The target was ABC-three component system middle component 6, from Coprobacillaceae.

Target sequence: MILSNNSNPKNSLYFIGGIILTLMKKKEEYDYLELYTELRNNHNISFQLYNYVLDWLYLISAIKFDEKEGVIKCL

Starting antibody Fv, with heavy chain (HC) and light chain (LC) each numbered sequentially: VH: EVQLVESGAEVVKPGASVKMSCKASGYTFTKYFMHWIKQTPGQGLEWIGAIIPLSGITSYTQKFKVKATLTSDKSSSTAYMQLSSLTSEDSAVYFCARPLLLKIQSFGYWGQGTSVTVSS VL: DIVMTQSPASLTVSLGQRATISCRASKSLLMLGKNRLHWYQQRPGQPPKLLIYLASKLVSGVPARFNGSGSGTDFTLNIHPVEEEDAATYYCQHDYEDPLTFGSGTKLEIK

Backbone model:
């Protein structure tokens, strides 16, 4: 999604989800806040939207989150 | 053991600035937000804002965007808050707090509080 | 901003009885099946202490007499049986969106 005056949450979800999965192809594993920081460098994403997208990716079995180590892994 | 140790009480004049610290230990400082909360008898608990120590990214309640500046130093595992242009309404106890969990901003760990008194 | 309304502002409960504290949010706090609502206890001269997160999940080490319930906009903290050390002020707080906000607090006294 290109940021415009009419933002569609559904488009933001798929767009940000795709970016996350692409980043995870390169690195396989991301620190939770490192990934958010990298997204903020190129996208104005709120922390709450980031968590929403991560939870969605988890629900569709695209990622796994290790709470103890604070890392996100691509499945 | 996670610990947050705040700097000591401050007595300051109106119009001055104060910078307080929150030294973290017992965990990896860069893995969690650090939050700051103001407490006054009349207004209870107010969330000031938060910082990501890894990157310096901040978020603030609108009321505090001009009043407060959050910074951190990764090498010393210390978060800072500066309050500017102090008035009597800034007299309060200021807490730093860390979430219990990474994704949920429920404050499981708190500093002991920094008392700021603005006296004329 | 989400307004968090607590009631009552204060209550007095006999030792061993039930204390019931209410928190209402101006907007639903439900996000992907999780209620973004947390409860704190604060004794005089101390920082707040997290009791319950995500509306109903008890923090390790918190006594089972503390119970959180509710969903969406309406949440309840129950303390049963009330003990003397429960005399404190209780706050609700949400992390649904920025800014994070707290309820105004409920002071519990034991008679």
């Amino acid at each position: 999604m290109i940021l415009s005056n009419n933002s569609n949450p559904k488009n933001s979800l798929y767009f940000i989800g795709g970016i996350i999965l692409t980043l995870m192809k390169k690195k396989e594993e991301y620190d939770y806040l490192e990934l958010y920081t990298e997204l903020r460098n190129n996208h104005n994403i709120s922390f709450q939207l980031y968590n929403y997208v991560l939870d969605w990716l988890y629900l569709i079995s695209a990622i796994k989150f290790d709470e103890k180590e604070g890392v996100i892994k691509c499945l | 053991e996670v610990q947050l140790v705040e700097s000591g009480a401050e007595v300051v004049k109106p119009g001055a600035s104060v910078k307080m610290s929150c030294k973290a230990s017992g965990y990896t400082f860069t893995k969690y937000f650090m939050h700051w909360i103001k407490q006054t008898p009349g207004q209870g608990l107010e969330w000031i804002g938060a910082i990501i120590p890894l990157s310096g990214i901040t978020s603030y309640t609108q009321k505090f965007k001009v009043k407060a500046t959050l910074t951190s130093d990764k090498s010393s595992s210390t978060a800072y808050m500066q309050l500017s242009s102090l008035t009597s309404e800034d007299s309060a106890v200021y807490f730093c707090a860390r979430p219990l969990l990474l994704k949920i901003q429920s404050f499981g760990y708190w500093g002991q509080g920094t008392s700021v008194t603005v006296s004329s | 901003d989400i307004v968090m309304t607590q009631s009552p502002a204060s209550l007095t409960v006999s030792l061993g009885q039930r204390a019931t504290i209410s928190c209402r949010a101006s907007k639903s706090l439900l996000m992907l099946g999780k209620n973004r609502l947390h409860w704190y206890q604060q004794r005089p001269g101390q920082p707040p202490k997290l009791l319950i997160y995500l509306a109903s999940k008890l923090v390790s080490g918190v006594p089972a007499r503390f119970n959180g319930s509710g969903s969406g906009t309406d949440f309840t903290l129950n303390i049963h049986p009330v003990e003397e050390e429960d005399a404190a002020t209780y706050y609700c707080q949400h992390d649904y969106e920025d800014p994070l906000t707290f309820g105004s607090g409920t002071k519990l006294e034991i008679k």

All structures and binding outcomes described here were computed by a prediction model rather than measured.

## Candidate 1: HC 101

The first substitution was L to N at HC position 101, in CDR-H3, where leucine only grazed the target's E67. Predicted association with the target was on par with the parent sequence, which was retained. Asparagine found no lasting contact, suggesting that this position contributed little.

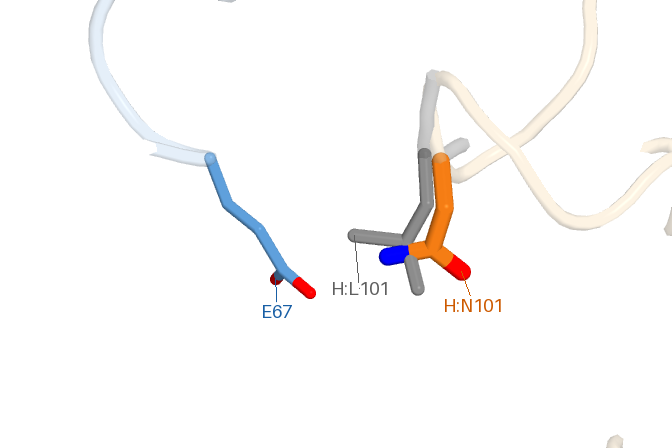
L to N at HC position 101 near target E67, with the old side chain gray, the new one orange and target residues blue. Here and below, any dashes link polar atoms that lie close in one sampled model; some don't hold up in repeat predictions, and the text doesn't count them.

## Candidate 2: LC 36 and 96

This candidate paired R to H at LC position 36 (CDR-L1) with Y to F at LC position 96 (CDR-L3). The old residues brushed target D55 and Q48, respectively. The binding prediction improved, and the pair became part of the parent sequence.

Histidine made no consistent contact, while phenylalanine rested against target M1. Elsewhere, LC K34 formed a salt bridge with target D55, HC L102 reached target E67 and HC K103 reached target N51. The interface may have settled more closely, though neither substitution could be credited alone.

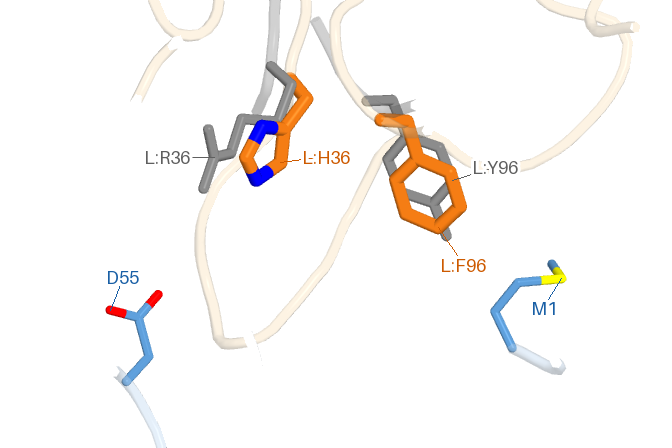
R to H at LC position 36 and Y to F at LC position 96, with target M1 and D55.

## Candidate 3: LC 36

Next came H to Y at LC position 36, where histidine had no regular partner. The modelled complex appeared more stable than with the parent sequence, so tyrosine was carried forward.

The new ring lay against target Y52. LC L32 gained contact with target W56, and the backbones of LC F96 and HC K31 hydrogen-bonded to target Y52 and Y32, respectively, although HC Q105 eased away from target F47. Tyrosine's longer reach probably let it meet an aromatic surface that histidine had missed.

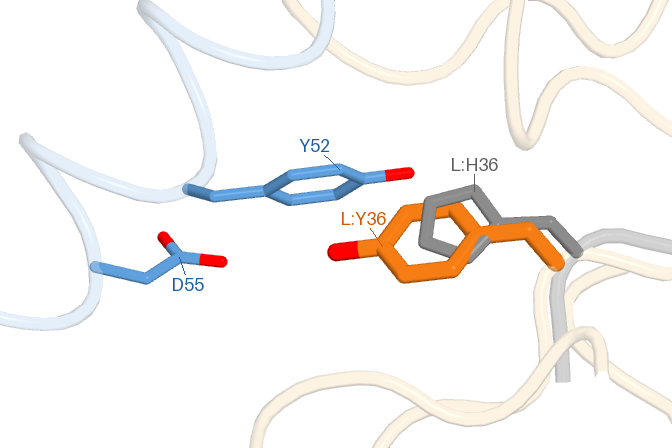
H to Y at LC position 36, with target Y52 and D55.

## Candidate 4: HC 31 and LC 98

K to R at HC position 31 (CDR-H1) came with D to P at LC position 98 (CDR-L3). Lysine had a salt bridge to target D31 and hydrogen bonds to target Y32 and E69, while aspartate hydrogen-bonded to target Q48. With both applied, predicted binding fell sharply, and the pair was dropped.

Arginine formed a salt bridge with target E69 but gave up D31 and Y32. Proline, whose side chain cannot hydrogen-bond, merely skimmed Q48. LC L32 and Y36 also lost target W56 and Y52, so either substitution may have disturbed the wider fit.

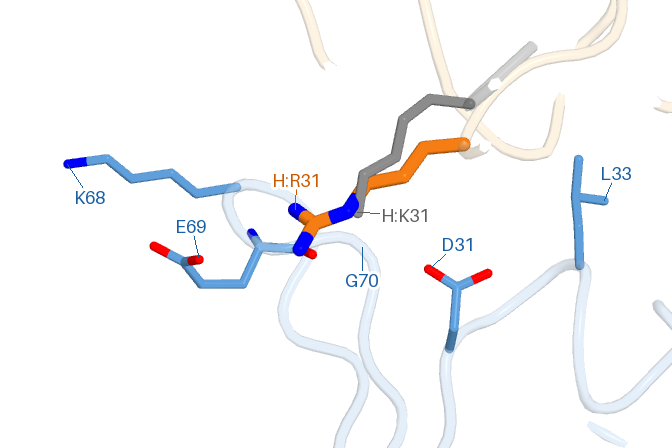
K to R at HC position 31, with target D31, K68 and E69.

## Candidate 5: HC 30

T to V at HC position 30 replaced a CDR-H1 threonine that lightly touched target L33. This variant was predicted to associate as readily as the parent sequence, which stayed in place. The similarly shaped valine made the same faint contact, so the hydroxyl seemed dispensable.

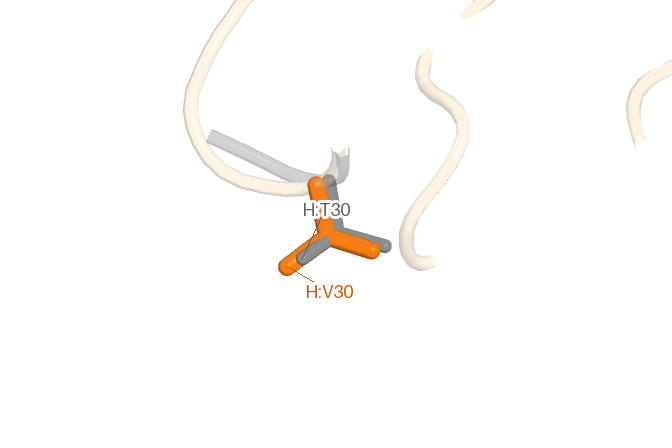
T to V at HC position 30, with no target residue close enough to show.

## Candidate 6: HC 103

K to E at HC position 103 reversed a charge in CDR-H3. Lysine lay against target Y32, N51 and F65, with a backbone hydrogen bond to N51 and a salt bridge to target D55. Predicted association was disfavored relative to the parent sequence, and lysine stayed.

Glutamate kept Y32 and the hydrogen bond, but lost F65 and the salt bridge and sat near the negatively charged target E67. Lysine probably suited this site because its long hydrocarbon stem could lie along aromatic rings while its positive tip met an acid.

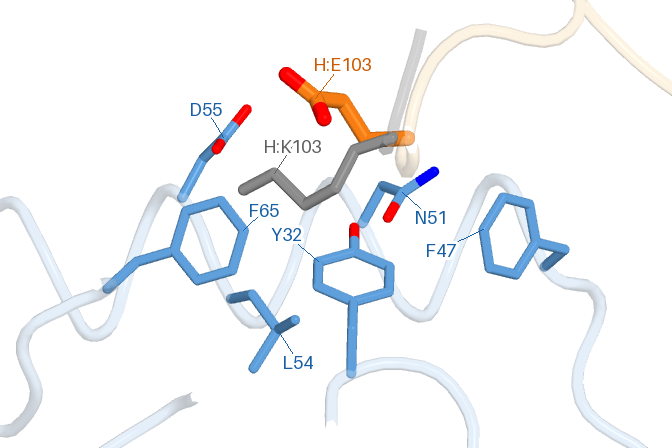
K to E at HC position 103, with target Y32, N51, D55 and F65.

## Candidate 7: HC 105

Q to E at HC position 105 altered a CDR-H3 residue in only glancing contact with target F47. The binding prediction weakened, so the parent sequence was kept.

Glutamate actually sat closer against F47 and hydrogen-bonded to target Q48, although HC K31 lost its bond to target Y32. The local contacts did not explain the decline; one possibility was the cost of partly burying a charge beside an aromatic ring.

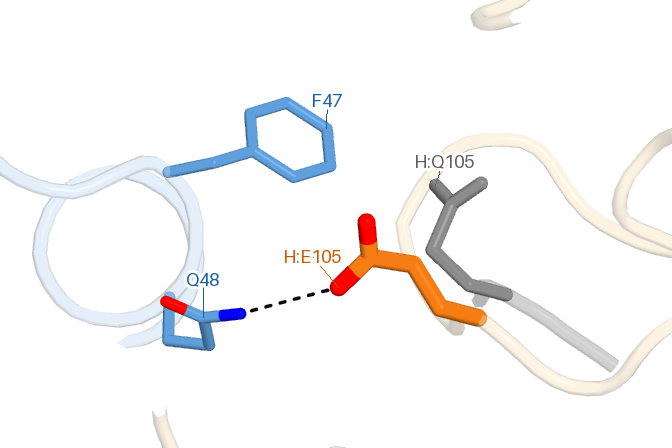
Q to E at HC position 105, with target F47 and Q48.

## Candidate 8: HC 102

The substitution here was L to I at HC position 102, in CDR-H3. Leucine nestled among target Y32, F65 and E67, its backbone hydrogen-bonding to Y32 and E67. The modelled complex appeared as stable as with the parent sequence, and leucine remained.

Isoleucine held only its side-chain contact with Y32, while neighboring HC L101 picked up E67. The thinner contacts did not account for the unchanged outcome.

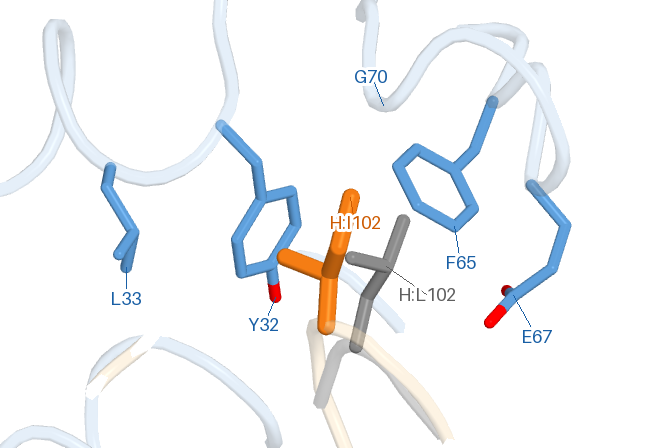
L to I at HC position 102, with target Y32, F65 and E67.

## Candidate 9: HC 54 and LC 36

L to F at HC position 54 (CDR-H2) was combined with Y to F at LC position 36. Leucine sat against target L33 and E34, and tyrosine against target Y52. Binding was predicted to drop steeply, and neither was adopted.

HC F54 kept only E34, LC F36 had no lasting partner, and HC K31 and L102 lost backbone hydrogen bonds. Extra bulk at HC 54, the missing hydroxyl at LC 36, or both could have been responsible.

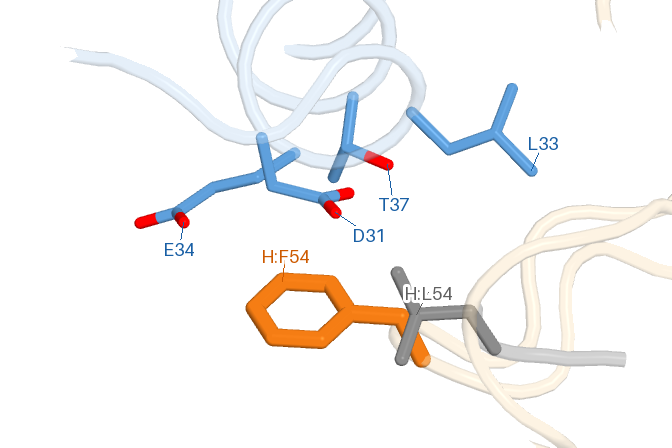
L to F at HC position 54, with target L33, E34 and T37.

## Candidate 10: HC 33

F to L at HC position 33 shrank a CDR-H1 side chain that leaned on target F47. This variant was predicted to associate more readily than the parent sequence and replaced it.

Leucine preserved the F47 contact. HC K103 added a salt bridge to target E67, HC K31 settled against target E69, and HC I57 traded target T37 for Y36, while HC L102 lost its hydrogen bond to E67. A smaller hydrophobic residue may have given the surrounding loops room to seat better.

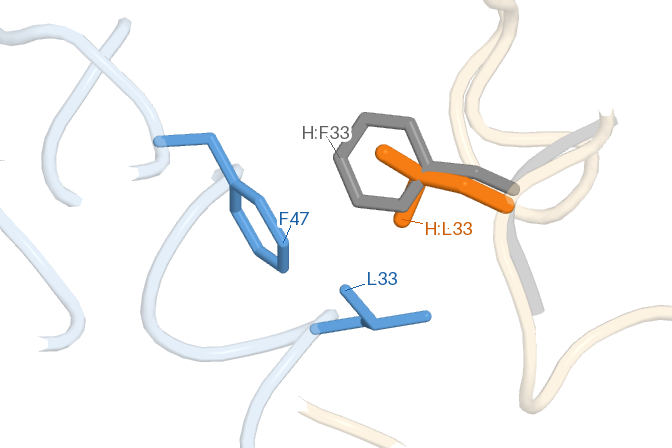
F to L at HC position 33, with target L33 and F47.

## Candidate 11: LC 96

F to K at LC position 96 removed a residue that met target Y52 through both its ring and a backbone hydrogen bond. Predicted association was on par with the parent sequence, which was retained. Lysine kept the backbone bond and LC L32 moved against Y52, perhaps covering for the ring.

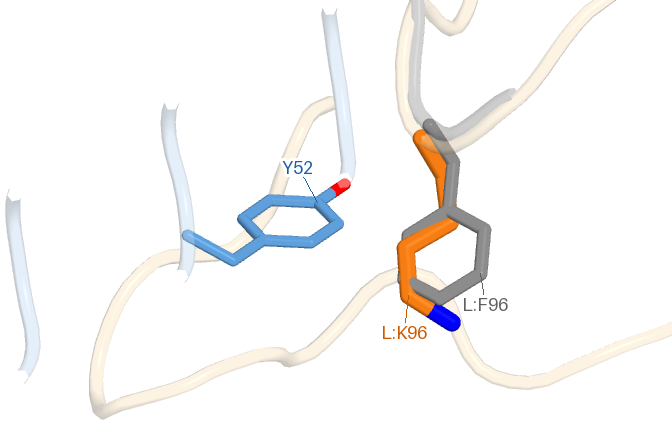
F to K at LC position 96, with target Y52.

## Candidate 12: HC 55 and 102

S to D at HC position 55 (CDR-H2) accompanied L to V at HC position 102. Serine touched target T37, and leucine contacted target Y32, F65 and E67. The binding prediction weakened greatly, and both were discarded.

Aspartate hydrogen-bonded to T37, and valine kept leucine's partners while adding target G70. However, the backbone bonds from HC 31 and 102 to target Y32 disappeared. Placing another acid near target E34 may have hurt, but the two effects could not be separated.

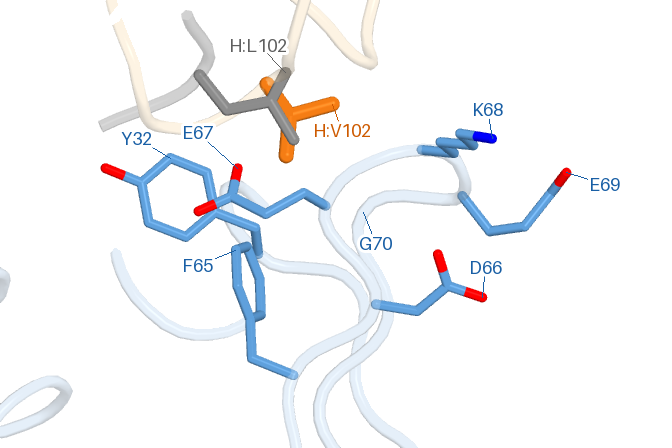
L to V at HC position 102, with target Y32, F65, E67 and G70.

## Candidate 13: HC 31 and 55

This candidate joined K to M at HC position 31 with S to L at HC position 55. Lysine hydrogen-bonded to target Y32 and E69, and serine rested on target T37. The modelled complex appeared less stable, so the parent sequence stood.

Methionine still touched E69 but made neither hydrogen bond. Leucine reached target L33 as well as T37, while HC L54 lost target L33 and E34. Either the lost polar contacts or crowding in CDR-H2 could have explained the result.

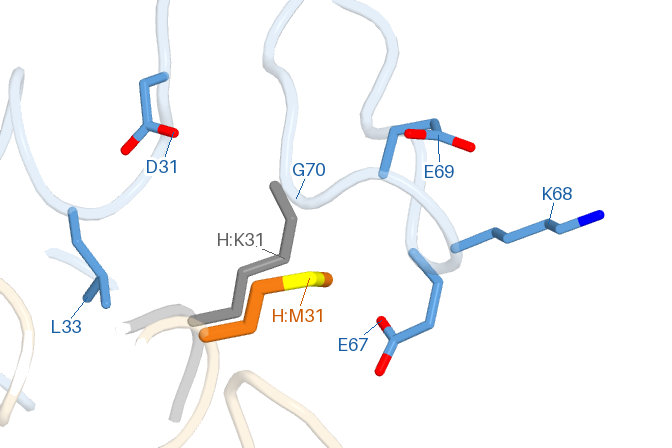
K to M at HC position 31, with target D31, K68 and E69.

## Candidate 14: HC 105

Q to G at HC position 105 deleted the side chain that skimmed target F47. Predicted binding stayed flat, and glutamine was kept. Glycine made no regular contact, and LC D98 lost its bond to target Q48. Since removing this side chain was tolerated, glutamate's earlier penalty probably came from its charge.

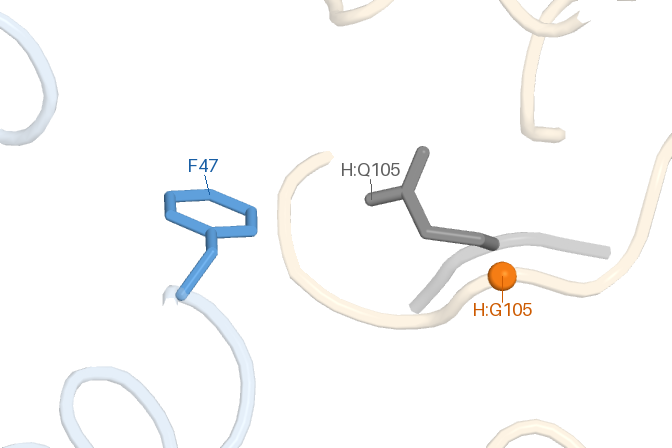
Q to G at HC position 105, with target F47.

## Candidate 15: HC 33 and LC 36

L to M at HC position 33 was paired with Y to D at LC position 36. The old residues lay against target F47 and Y52, respectively. This variant was predicted to associate far less readily than the parent sequence and was set aside.

Methionine held F47, but aspartate lost Y52, and HC K31 and L102 lost their bonds to target Y32. Trading a ring for an acid near target D55 was a plausible cause, though methionine may have contributed.

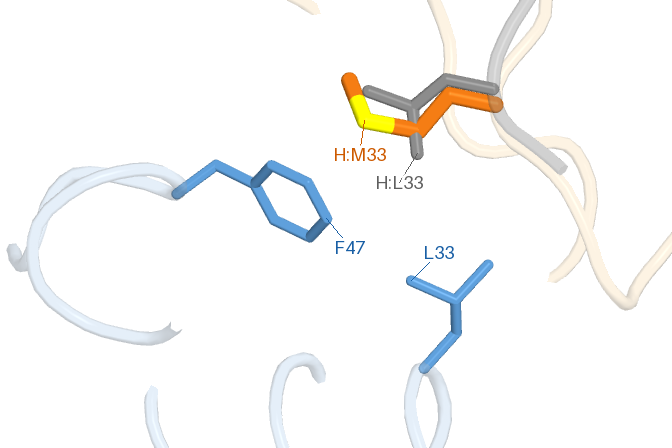
L to M at HC position 33, with target L33 and F47.

## Candidate 16: LC 97

E to S at LC position 97 changed a CDR-L3 residue at the fringe of target Q48. Predicted association was on par with the parent sequence, which was retained. Serine's contact was equally faint, suggesting little dependence on this side chain.

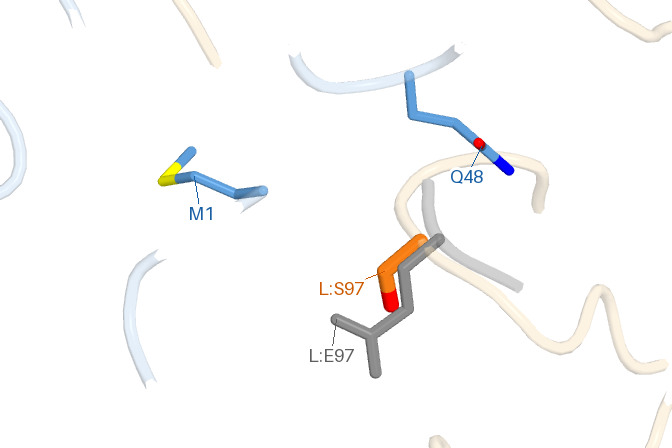
E to S at LC position 97, with target M1 and Q48.

## What the predictions favored

Candidate 10 was the best design, with far better predicted binding than the start and a confidently modelled interface. It carried F to L at HC position 33, R to Y at LC position 36 and Y to F at LC position 96.

Final sequence: VH: EVQLVESGAEVVKPGASVKMSCKASGYTFTKYLMHWIKQTPGQGLEWIGAIIPLSGITSYTQKFKVKATLTSDKSSSTAYMQLSSLTSEDSAVYFCARPLLLKIQSFGYWGQGTSVTVSS VL: DIVMTQSPASLTVSLGQRATISCRASKSLLMLGKNYLHWYQQRPGQPPKLLIYLASKLVSGVPARFNGSGSGTDFTLNIHPVEEEDAATYYCQHDFEDPLTFGSGTKLEIK

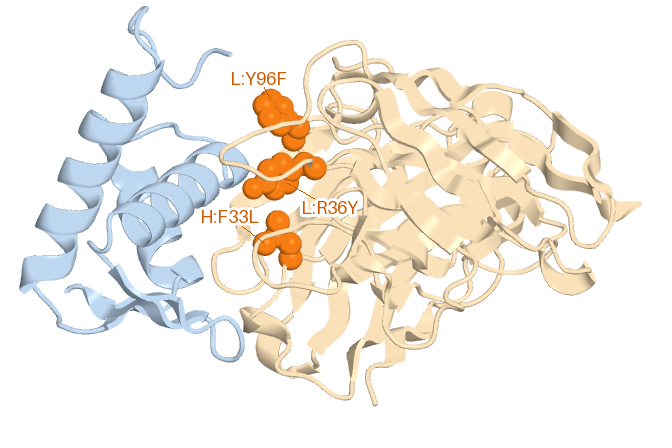
The final complex, with the target pale blue, the binder pale orange and side chains differing from the start as orange spheres.

The predictions favored leucine over phenylalanine at HC 33 against target F47, tyrosine at LC 36 against target Y52, and a long, positive side chain at HC 103 between target D55 and E67. Around these, HC I52, L54 and I57 covered the target helix running from L33 to R40, HC L102 met target Y32 and F65, and HC K31 and LC K34 faced target E69 and D55. Keeping lysine at HC 31 looked prudent, though its replacements were tested only in pairs.

HC 30, HC 101, LC 96 and LC 97 tolerated the substitutions tried, as HC 102 did isoleucine and HC 105 glycine. The clearest thing to avoid was added negative charge: glutamate at HC 103 or 105 weakened predicted binding on its own, and both pairs that introduced aspartate weakened it greatly.